Substitutions in a minibinder against an archaeal dephospho-CoA kinase

The target is dephospho-CoA kinase from a Candidatus Aenigmatarchaeota archaeon.

Target sequence: MFILGITGRRGAGKDTIADYLAKKYGFKVMVYTDDVLAPILKRQGKEISRENLIRLAMSLRKKHGNDVVTRMLCKKITRDGNYVISGIRFPEEVEYFRKKFGNKFKLLAVICNTKKRYERIKKRGTKNEDKLSFKEFMEIEKKPTEAPVIDRTIKMANYVIDNNNGIKELEKNIKALVKELKLTS

Starting minibinder: MLTKKEKKAKKFFEKRGFRMLPNDNSSLLIFRSKKSSVRYGGAYKPEGDKDLTLFEGDKEIKKIK

The two are predicted to dock like this:
Amino acid sequence: MFILGITGRRGAGKDTIADYLAKKYGFKVMVYTDDVLAPILKRQGKEISRENLIRLAMSLRKKHGNDVVTRMLCKKITRDGNYVISGIRFPEEVEYFRKKFGNKFKLLAVICNTKKRYERIKKRGTKNEDKLSFKEFMEIEKKPTEAPVIDRTIKMANYVIDNNNGIKELEKNIKALVKELKLTS
Amino acid sequence: MLTKKEKKAKKFFEKRGFRMLPNDNSSLLIFRSKKSSVRYGGAYKPEGDKDLTLFEGDKEIKKIK
Repeated sequence: MFILGITGRRGAGKDTIADYLAKKYGFKVMVYTDDVLAPILKRQGKEISRENLIRLAMSLRKKHGNDVVTRMLCKKITRDGNYVISGIRFPEEVEYFRKKFGNKFKLLAVICNTKKRYERIKKRGTKNEDKLSFKEFMEIEKKPTEAPVIDRTIKMANYVIDNNNGIKELEKNIKALVKELKLTS
Repeated sequence: MLTKKEKKAKKFFEKRGFRMLPNDNSSLLIFRSKKSSVRYGGAYKPEGDKDLTLFEGDKEIKKIK
């Protein structure tokens, strides 16, 4: 069993890497929203919307700690295989994965400059995200649960991938990561 | 624009075979190894802290005071 966590600021390309690993290397993708939060909202009779997913996540973390959704996700990792988890946000989540899985867990940080991240979010975002100004985007990122906490989590990473140089270079970096992981497994 | 401490961190990592990545408006500077596209060093300054912490992978290696 192997688990690759992916962290990075919003719009850095975490999901692109997870999808590439799934398609080319057979990784099983686990998603906090789909695998944990959406089922809870459904049982509560609430609409599965971005706003409700965020509210639920914030409420659970406030009551039960920043690793609670990760603890719930890990209960669903029951079969052997290679897993990728693209939405790791908090230092406490990394600490939980390391406590539970030891050296079978590795953390990847994805790095991309702010302007490119903003452009990706604006181009492919939901209703409200496609109308954000760059200034508004930067103000949102200043919130304690956004860039400041994610930067602390990036500091914990075992590996880094630079996503500033286009999809072909990103794919080369992903291939290099997979080669490195085989040397450690 | 790099601070004095950040320039020291850059010099430290460049002597060790790293190159600074583009990492704008961050409390965190990232340096990639010239030999490995996935190995990295970093410099971190938590808000309110005067010291700059240098790390390689997940290990703290130095503080610049």

Every structure and outcome described here is a computed prediction, and none comes from an experiment.

The Y44V variant is predicted to bind more weakly than the starting design, which remains the incumbent. Tyr44, on the binder's third strand, rests against the target's Lys155, whereas the valine variant cannot be placed on the target with confidence. An aromatic ring can cover the hydrocarbon stem of a lysine, and valine is probably too short to do so.

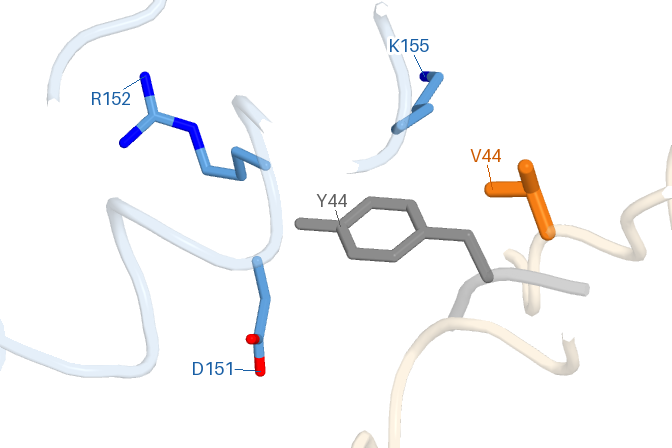
Y44V near target Asp151, Arg152 and Lys155, with the old side chain gray, the new one orange and the target's residues blue. Here and below, any dashes link polar atoms that lie close in one sampled model; some don't hold up in repeat predictions, and the text doesn't count them.

I30M ranks lower and is dropped. On the binder's second strand, Ile30 lies against target Ile111 and Val160. Methionine keeps Ile111 but exchanges Val160 for Ile154, and the binder's Tyr40 loses its hydrogen bond to the backbone of that same Ile154. The partners are still hydrophobic, so the cost may lie in replacing a compact, branched side chain with a long, flexible one.

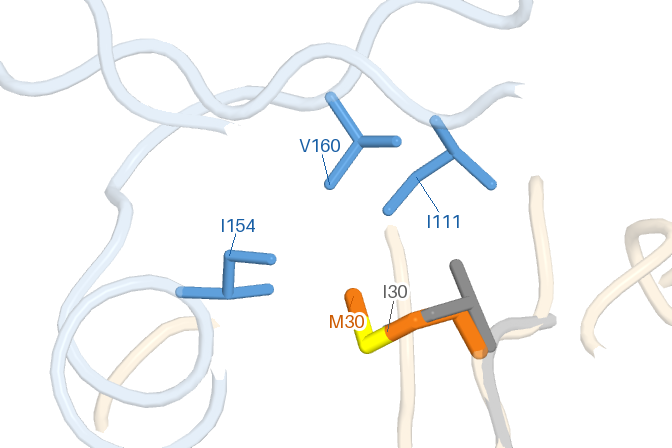
I30M with target Ile111, Ile154 and Val160.

P22T+G57D leaves the ranking about where it was, and the incumbent stays. Both positions are in binder loops. Pro22 only grazes target Asn164, and threonine finds no lasting partner; Asp57, like the glycine, brushes target Lys155 and Ala157, and adds a glancing contact with Asn158. Several polar links disappear, including the salt bridge from binder Asp58 to target Arg98, with no evident net penalty.

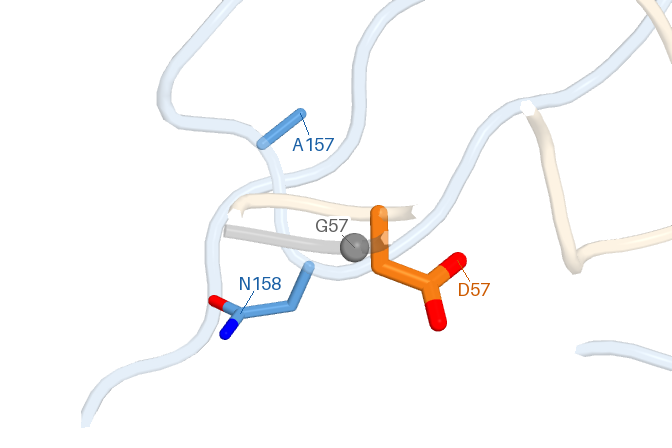
G57D beside target Ala157 and Asn158.

With N23M the modelled interaction gets stronger, and this variant becomes the incumbent. Asn23, in a binder loop, has no consistent contact, but methionine reaches Ile111 on a target strand. Covering that hydrophobic side chain with another is the likely benefit. The binder also gains a hydrogen bond from its Asp24 backbone to target Arg9, and its Tyr40 now touches target Asn158.

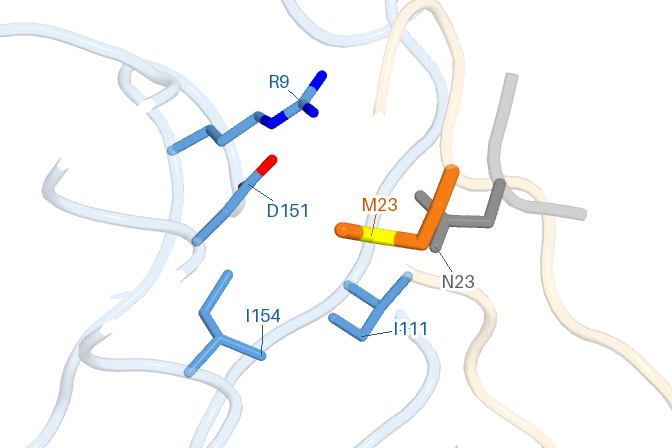
N23M among target Arg9, Ile111, Asp151 and Ile154.

D24Y is disfavored by the calculation and is not kept. The binder's Asp24 sits against target Thr114 and hydrogen-bonds to both its side chain and its backbone, as suits a small carboxylate at the start of a helix. Tyrosine retains the backbone bond to target Arg9 but leaves Thr114 for Met138. That new packing seems a poor return for the polar contacts surrendered.

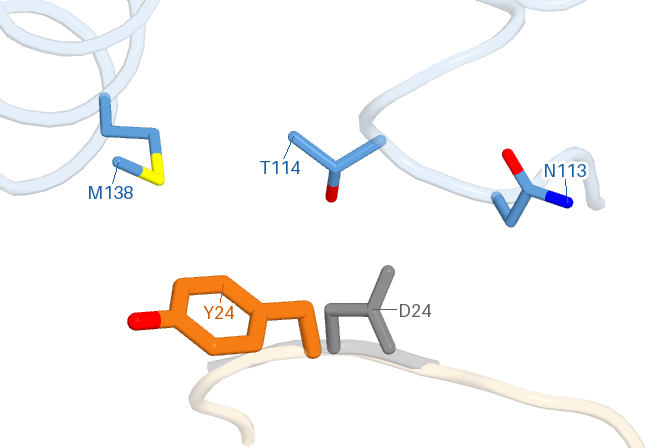
D24Y with target Asn113, Thr114 and Met138.

L21Y makes no appreciable difference to predicted binding, so leucine stays. In this binder loop, Leu21 contacts target Ile111 and Asp162. Tyrosine keeps Ile111 and adds hydrogen bonds to Asn164 and the Asn113 backbone, while binder Arg32 pairs with Asp162. However, binder Met23 comes off Ile111 and binder Asp24 loses the backbone of target Thr114, so gains and losses may simply cancel.

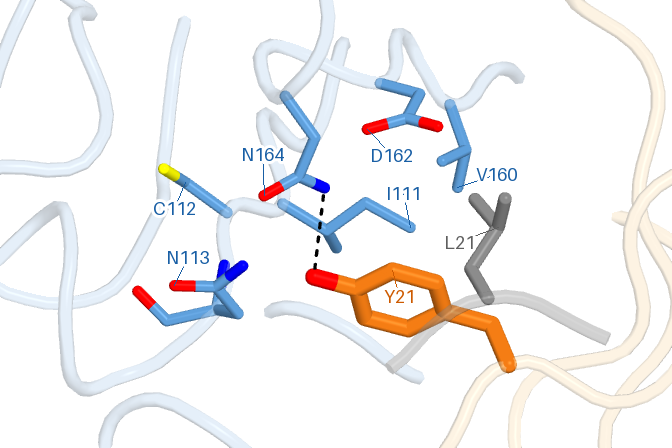
L21Y surrounded by target Ile111, Cys112, Asn113, Val160, Asp162 and Asn164.

L28G ranks far lower and is discarded. From the binder's second strand, Leu28 presses against Asp151 and Ile154 on a target helix; with glycine, no reliable bound arrangement emerges. Removing the side chain presumably leaves a hole over Ile154, and glycine may also loosen the strand itself.

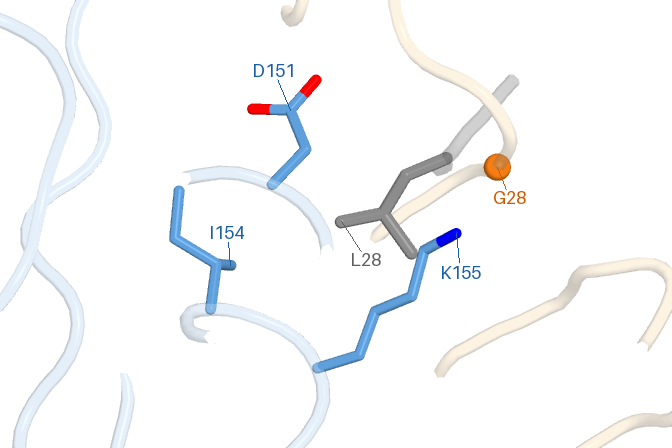
L28G facing target Asp151, Ile154 and Lys155.

The Y40I variant is expected to be a much stronger binder and takes over as the incumbent. Tyr40, on the binder's third strand, lies along target Ala157, Asn158, Tyr159 and Val160 and hydrogen-bonds to the Ala157 backbone. Isoleucine covers the same stretch without that bond, while binder Ile30 shifts from Val160 to Ile154. The contacts alone hardly explain so large a gain. A smaller side chain that favors strand geometry may let the surfaces settle together more snugly.

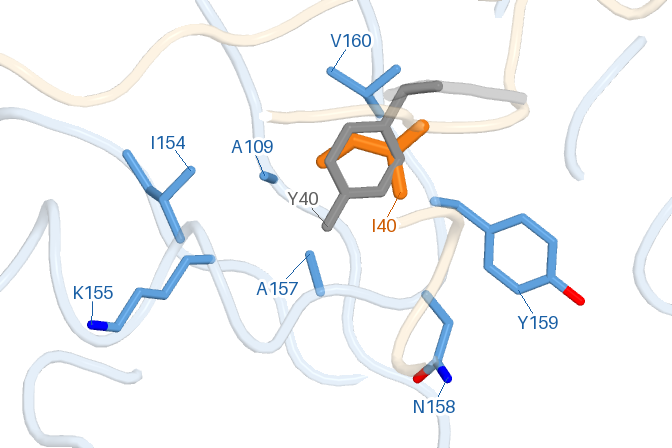
Y40I with target Ala109, Ile154, Lys155 and the stretch from Ala157 to Val160.

N25S+D58G is favored by the calculation, and both loop substitutions pass into the new incumbent. Binder Asn25 only skims target Arg9 and Met138, whereas the shorter serine hydrogen-bonds to Arg9 and Asp151. At binder position 58, the aspartate's bond to target Asn158 gives way to a backbone-to-backbone bond with Ala157. Binder Pro22 also engages target Asn164 and binder Met23 reaches Arg9, though binder Asp24 loses its bonds to Arg9 and the side chain of target Thr114. The credit cannot be divided between the substitutions.

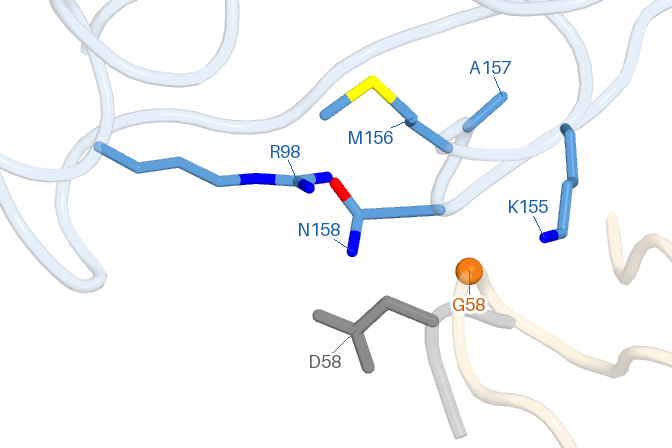
D58G near target Arg98, Lys155, Met156, Ala157 and Asn158.

I30V ranks about level with the incumbent, which keeps its isoleucine. Binder Ile30 now touches target Ile111 and Ile154, and valine reaches only Ile111. The Ile154 contact thus looks dispensable here. Together with the earlier methionine result, this suggests that a compact, branched shape matters more than reach.

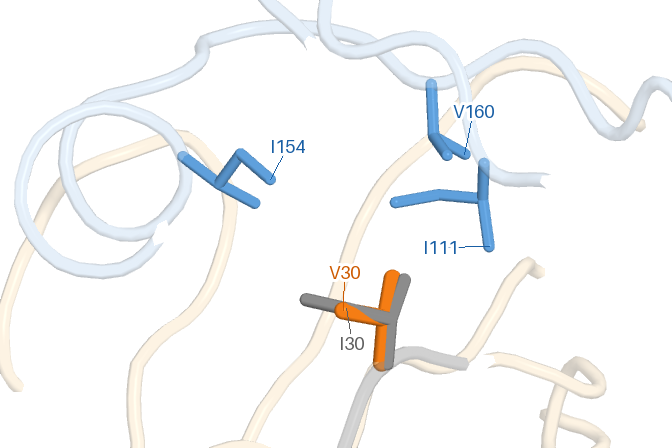
I30V with target Ile111, Ile154 and Val160.

For G57A the modelled interaction gets much weaker, and glycine is retained. Binder Gly57 makes only fleeting contact with target Ala157 and Asn158, yet the alanine variant has no trustworthy placement on the target. The contacts do not explain this. Nor is there simply no room for a side chain, since aspartate was tolerated alongside P22T. The intervening substitutions, perhaps the neighboring D58G, may have changed what this loop accepts.

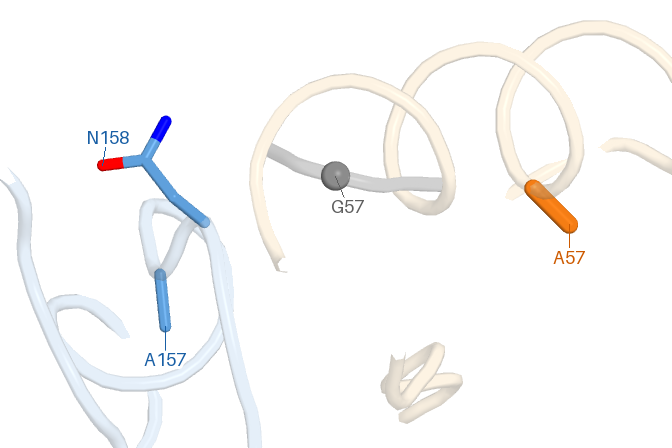
G57A, laid onto the earlier design's pose, beside target Ala157 and Asn158.

L28R+I40L is predicted to bind far more weakly, and neither substitution is kept. Binder Arg28 forms a salt bridge with target Asp151, but it gives up the leucine's packing on Ile154 and brings a positive charge close to target Arg9. Binder Leu40 keeps target Ala157, Tyr159 and Val160 while losing Asn158, and binder Pro22 lets go of target Asn164. Charge repulsion and lost hydrophobic cover are plausible causes, though the change at position 40 could contribute too.

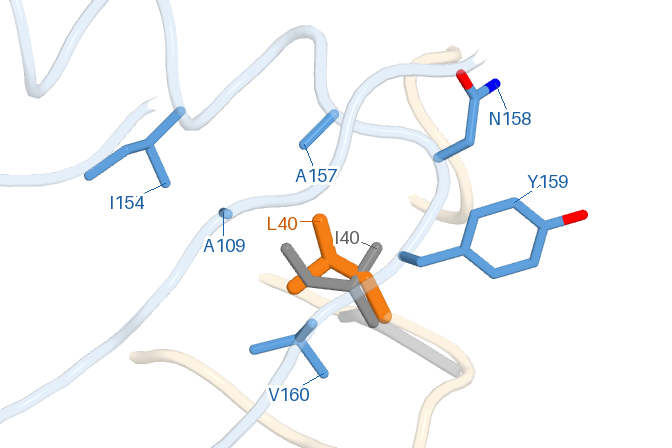
I40L with target Ala109, Ile154 and the stretch from Ala157 to Val160.

Predicted binding is essentially unchanged by S37P, and the incumbent stands. Ser37, in a binder loop, hydrogen-bonds to Asn173 on a target helix. Proline has no hydroxyl to offer and only brushes target Val160, Asn173 and Ala176. The serine's bond appears to be worth little, perhaps because water can serve as well.

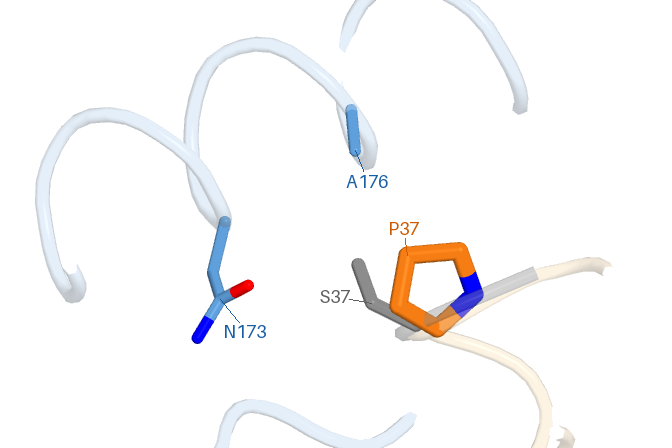
S37P next to target Asn173 and Ala176.

L28F is strongly disfavored by the calculation, so leucine remains. Phenylalanine keeps the contacts with target Asp151 and Ile154 and extends to Lys155. Meanwhile binder Ser25 loses its hydrogen bonds to target Arg9 and Asp151, and binder Pro22 its bond to target Asn164, although binder Asp24 recovers bonds to Arg9 and Thr114. The larger ring may push the adjoining loop out of position. With the glycine result, this points to a site that needs filling but is particular about size.

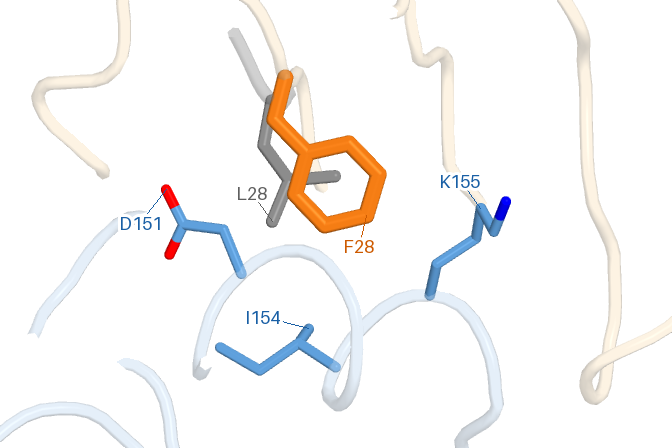
L28F facing target Asp151, Ile154 and Lys155.

R39K ranks neither higher nor lower to any real degree and is not adopted. In its binder loop, Arg39 makes a salt bridge with target Glu180. Lysine carries the same charge but only grazes Glu180 and Val160. This particular ion pair apparently adds little, although the variant does not test removing the charge.

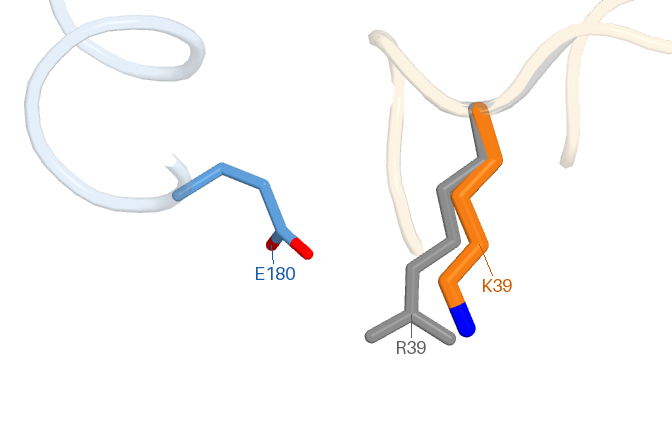
R39K beside target Glu180.

The F55V variant is expected to be a weaker binder and is set aside. Phe55, on the binder's fourth strand, leans on target Lys155. Valine still touches it but probably covers less of its stem, echoing the result at binder position 44. Elsewhere some hydrogen bonds are gained, while binder Ser27 loses its bond to target Asp151 and binder Met23 leaves target Arg9, so the effect may not be purely local.

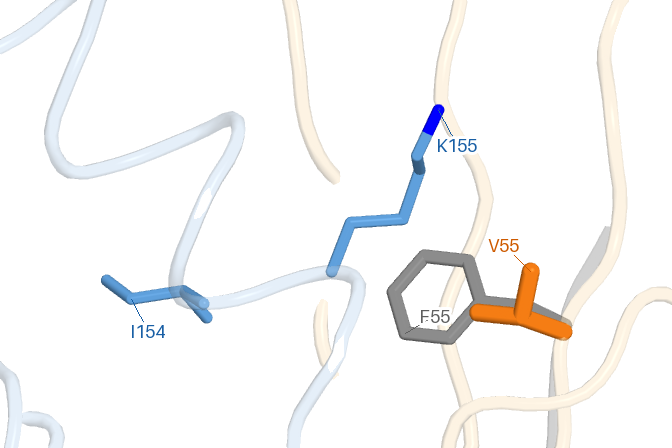
F55V with target Ile154 and Lys155.

R32V has little effect on the modelled interaction, leaving the incumbent in place. On the binder's second strand, Arg32 scarcely reaches target Val160, whereas valine packs against it. Binder Arg19 gains a salt bridge to target Asp162, but binder Met23 and Ser37 lose target Arg9 and Asn173, respectively. A well-matched hydrophobic contact does not by itself ensure a better ranking.

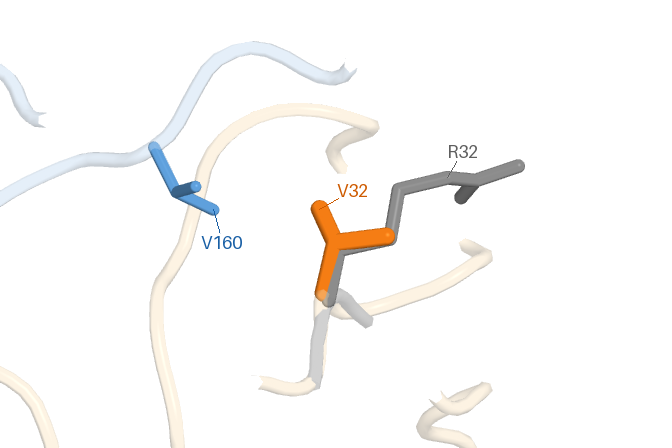
R32V next to target Val160.

V38L ranks lower and is not carried forward. Val38, in a binder loop, pairs its backbone with target Val160 and fits against Ala176, Leu177 and Glu180 on a target helix. Leucine preserves the pairing, reaches target Tyr159 and trades packing on Glu180 for a backbone hydrogen bond to it. Binder Ser37 and Arg39, on either side, lose their polar links. Those links looked expendable individually, so the likelier problem is extra bulk wedged between the target's strand and helix.

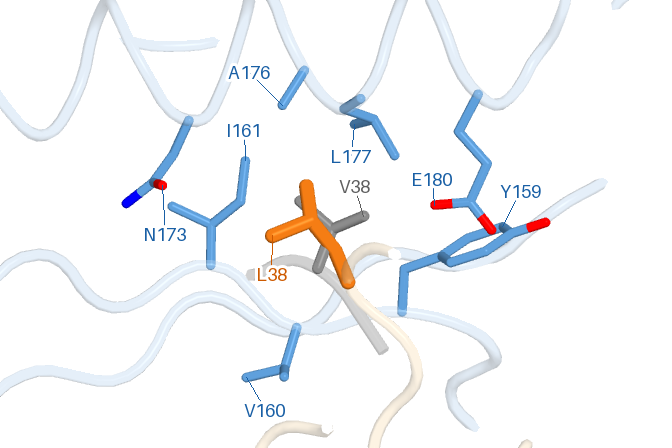
V38L among target Tyr159, Val160, Ile161, Asn173, Ala176, Leu177 and Glu180.

The best design overall carries N23M+N25S+Y40I+D58G. It ranks far above the starting design, and its interface is predicted with confidence.

Final sequence: MLTKKEKKAKKFFEKRGFRMLPMDSSSLLIFRSKKSSVRIGGAYKPEGDKDLTLFEGGKEIKKIK

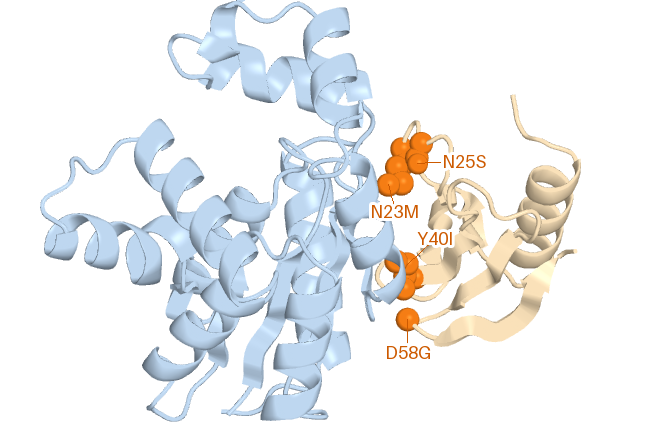
The whole final complex, with the target pale blue, the binder pale orange and side chains that differ from the start as orange spheres.

On this target, the predictions favor closely sized hydrophobic side chains over the patch formed by Ile111, Ile154 and the stretch from Ala157 to Val160. On the binder, that means isoleucine at 40, the largest gain, leucine at 28, isoleucine or valine at 30, and methionine at 23 to reach target Ile111. Valine is preferred at binder position 38, pairing with the target's Val160 backbone and fitting against Ala176 and Leu177. Aromatic rings at binder positions 44 and 55 are favored against target Lys155.

Around this core, the calculations favor small polar residues, with binder Asp24 at target Thr114 and binder Ser25 at target Arg9 and Asp151, though the serine is supported only together with Gly58. In that setting, glycine is best kept at binder position 57. Binder positions 21, 32, 37 and 39 tolerate the changes tried. The predictions argue against emptying or enlarging position 28, probably against a positive charge there near target Arg9, and against longer side chains at 30 and 38, a bulky ring at 24, or valine in place of the rings at 44 and 55.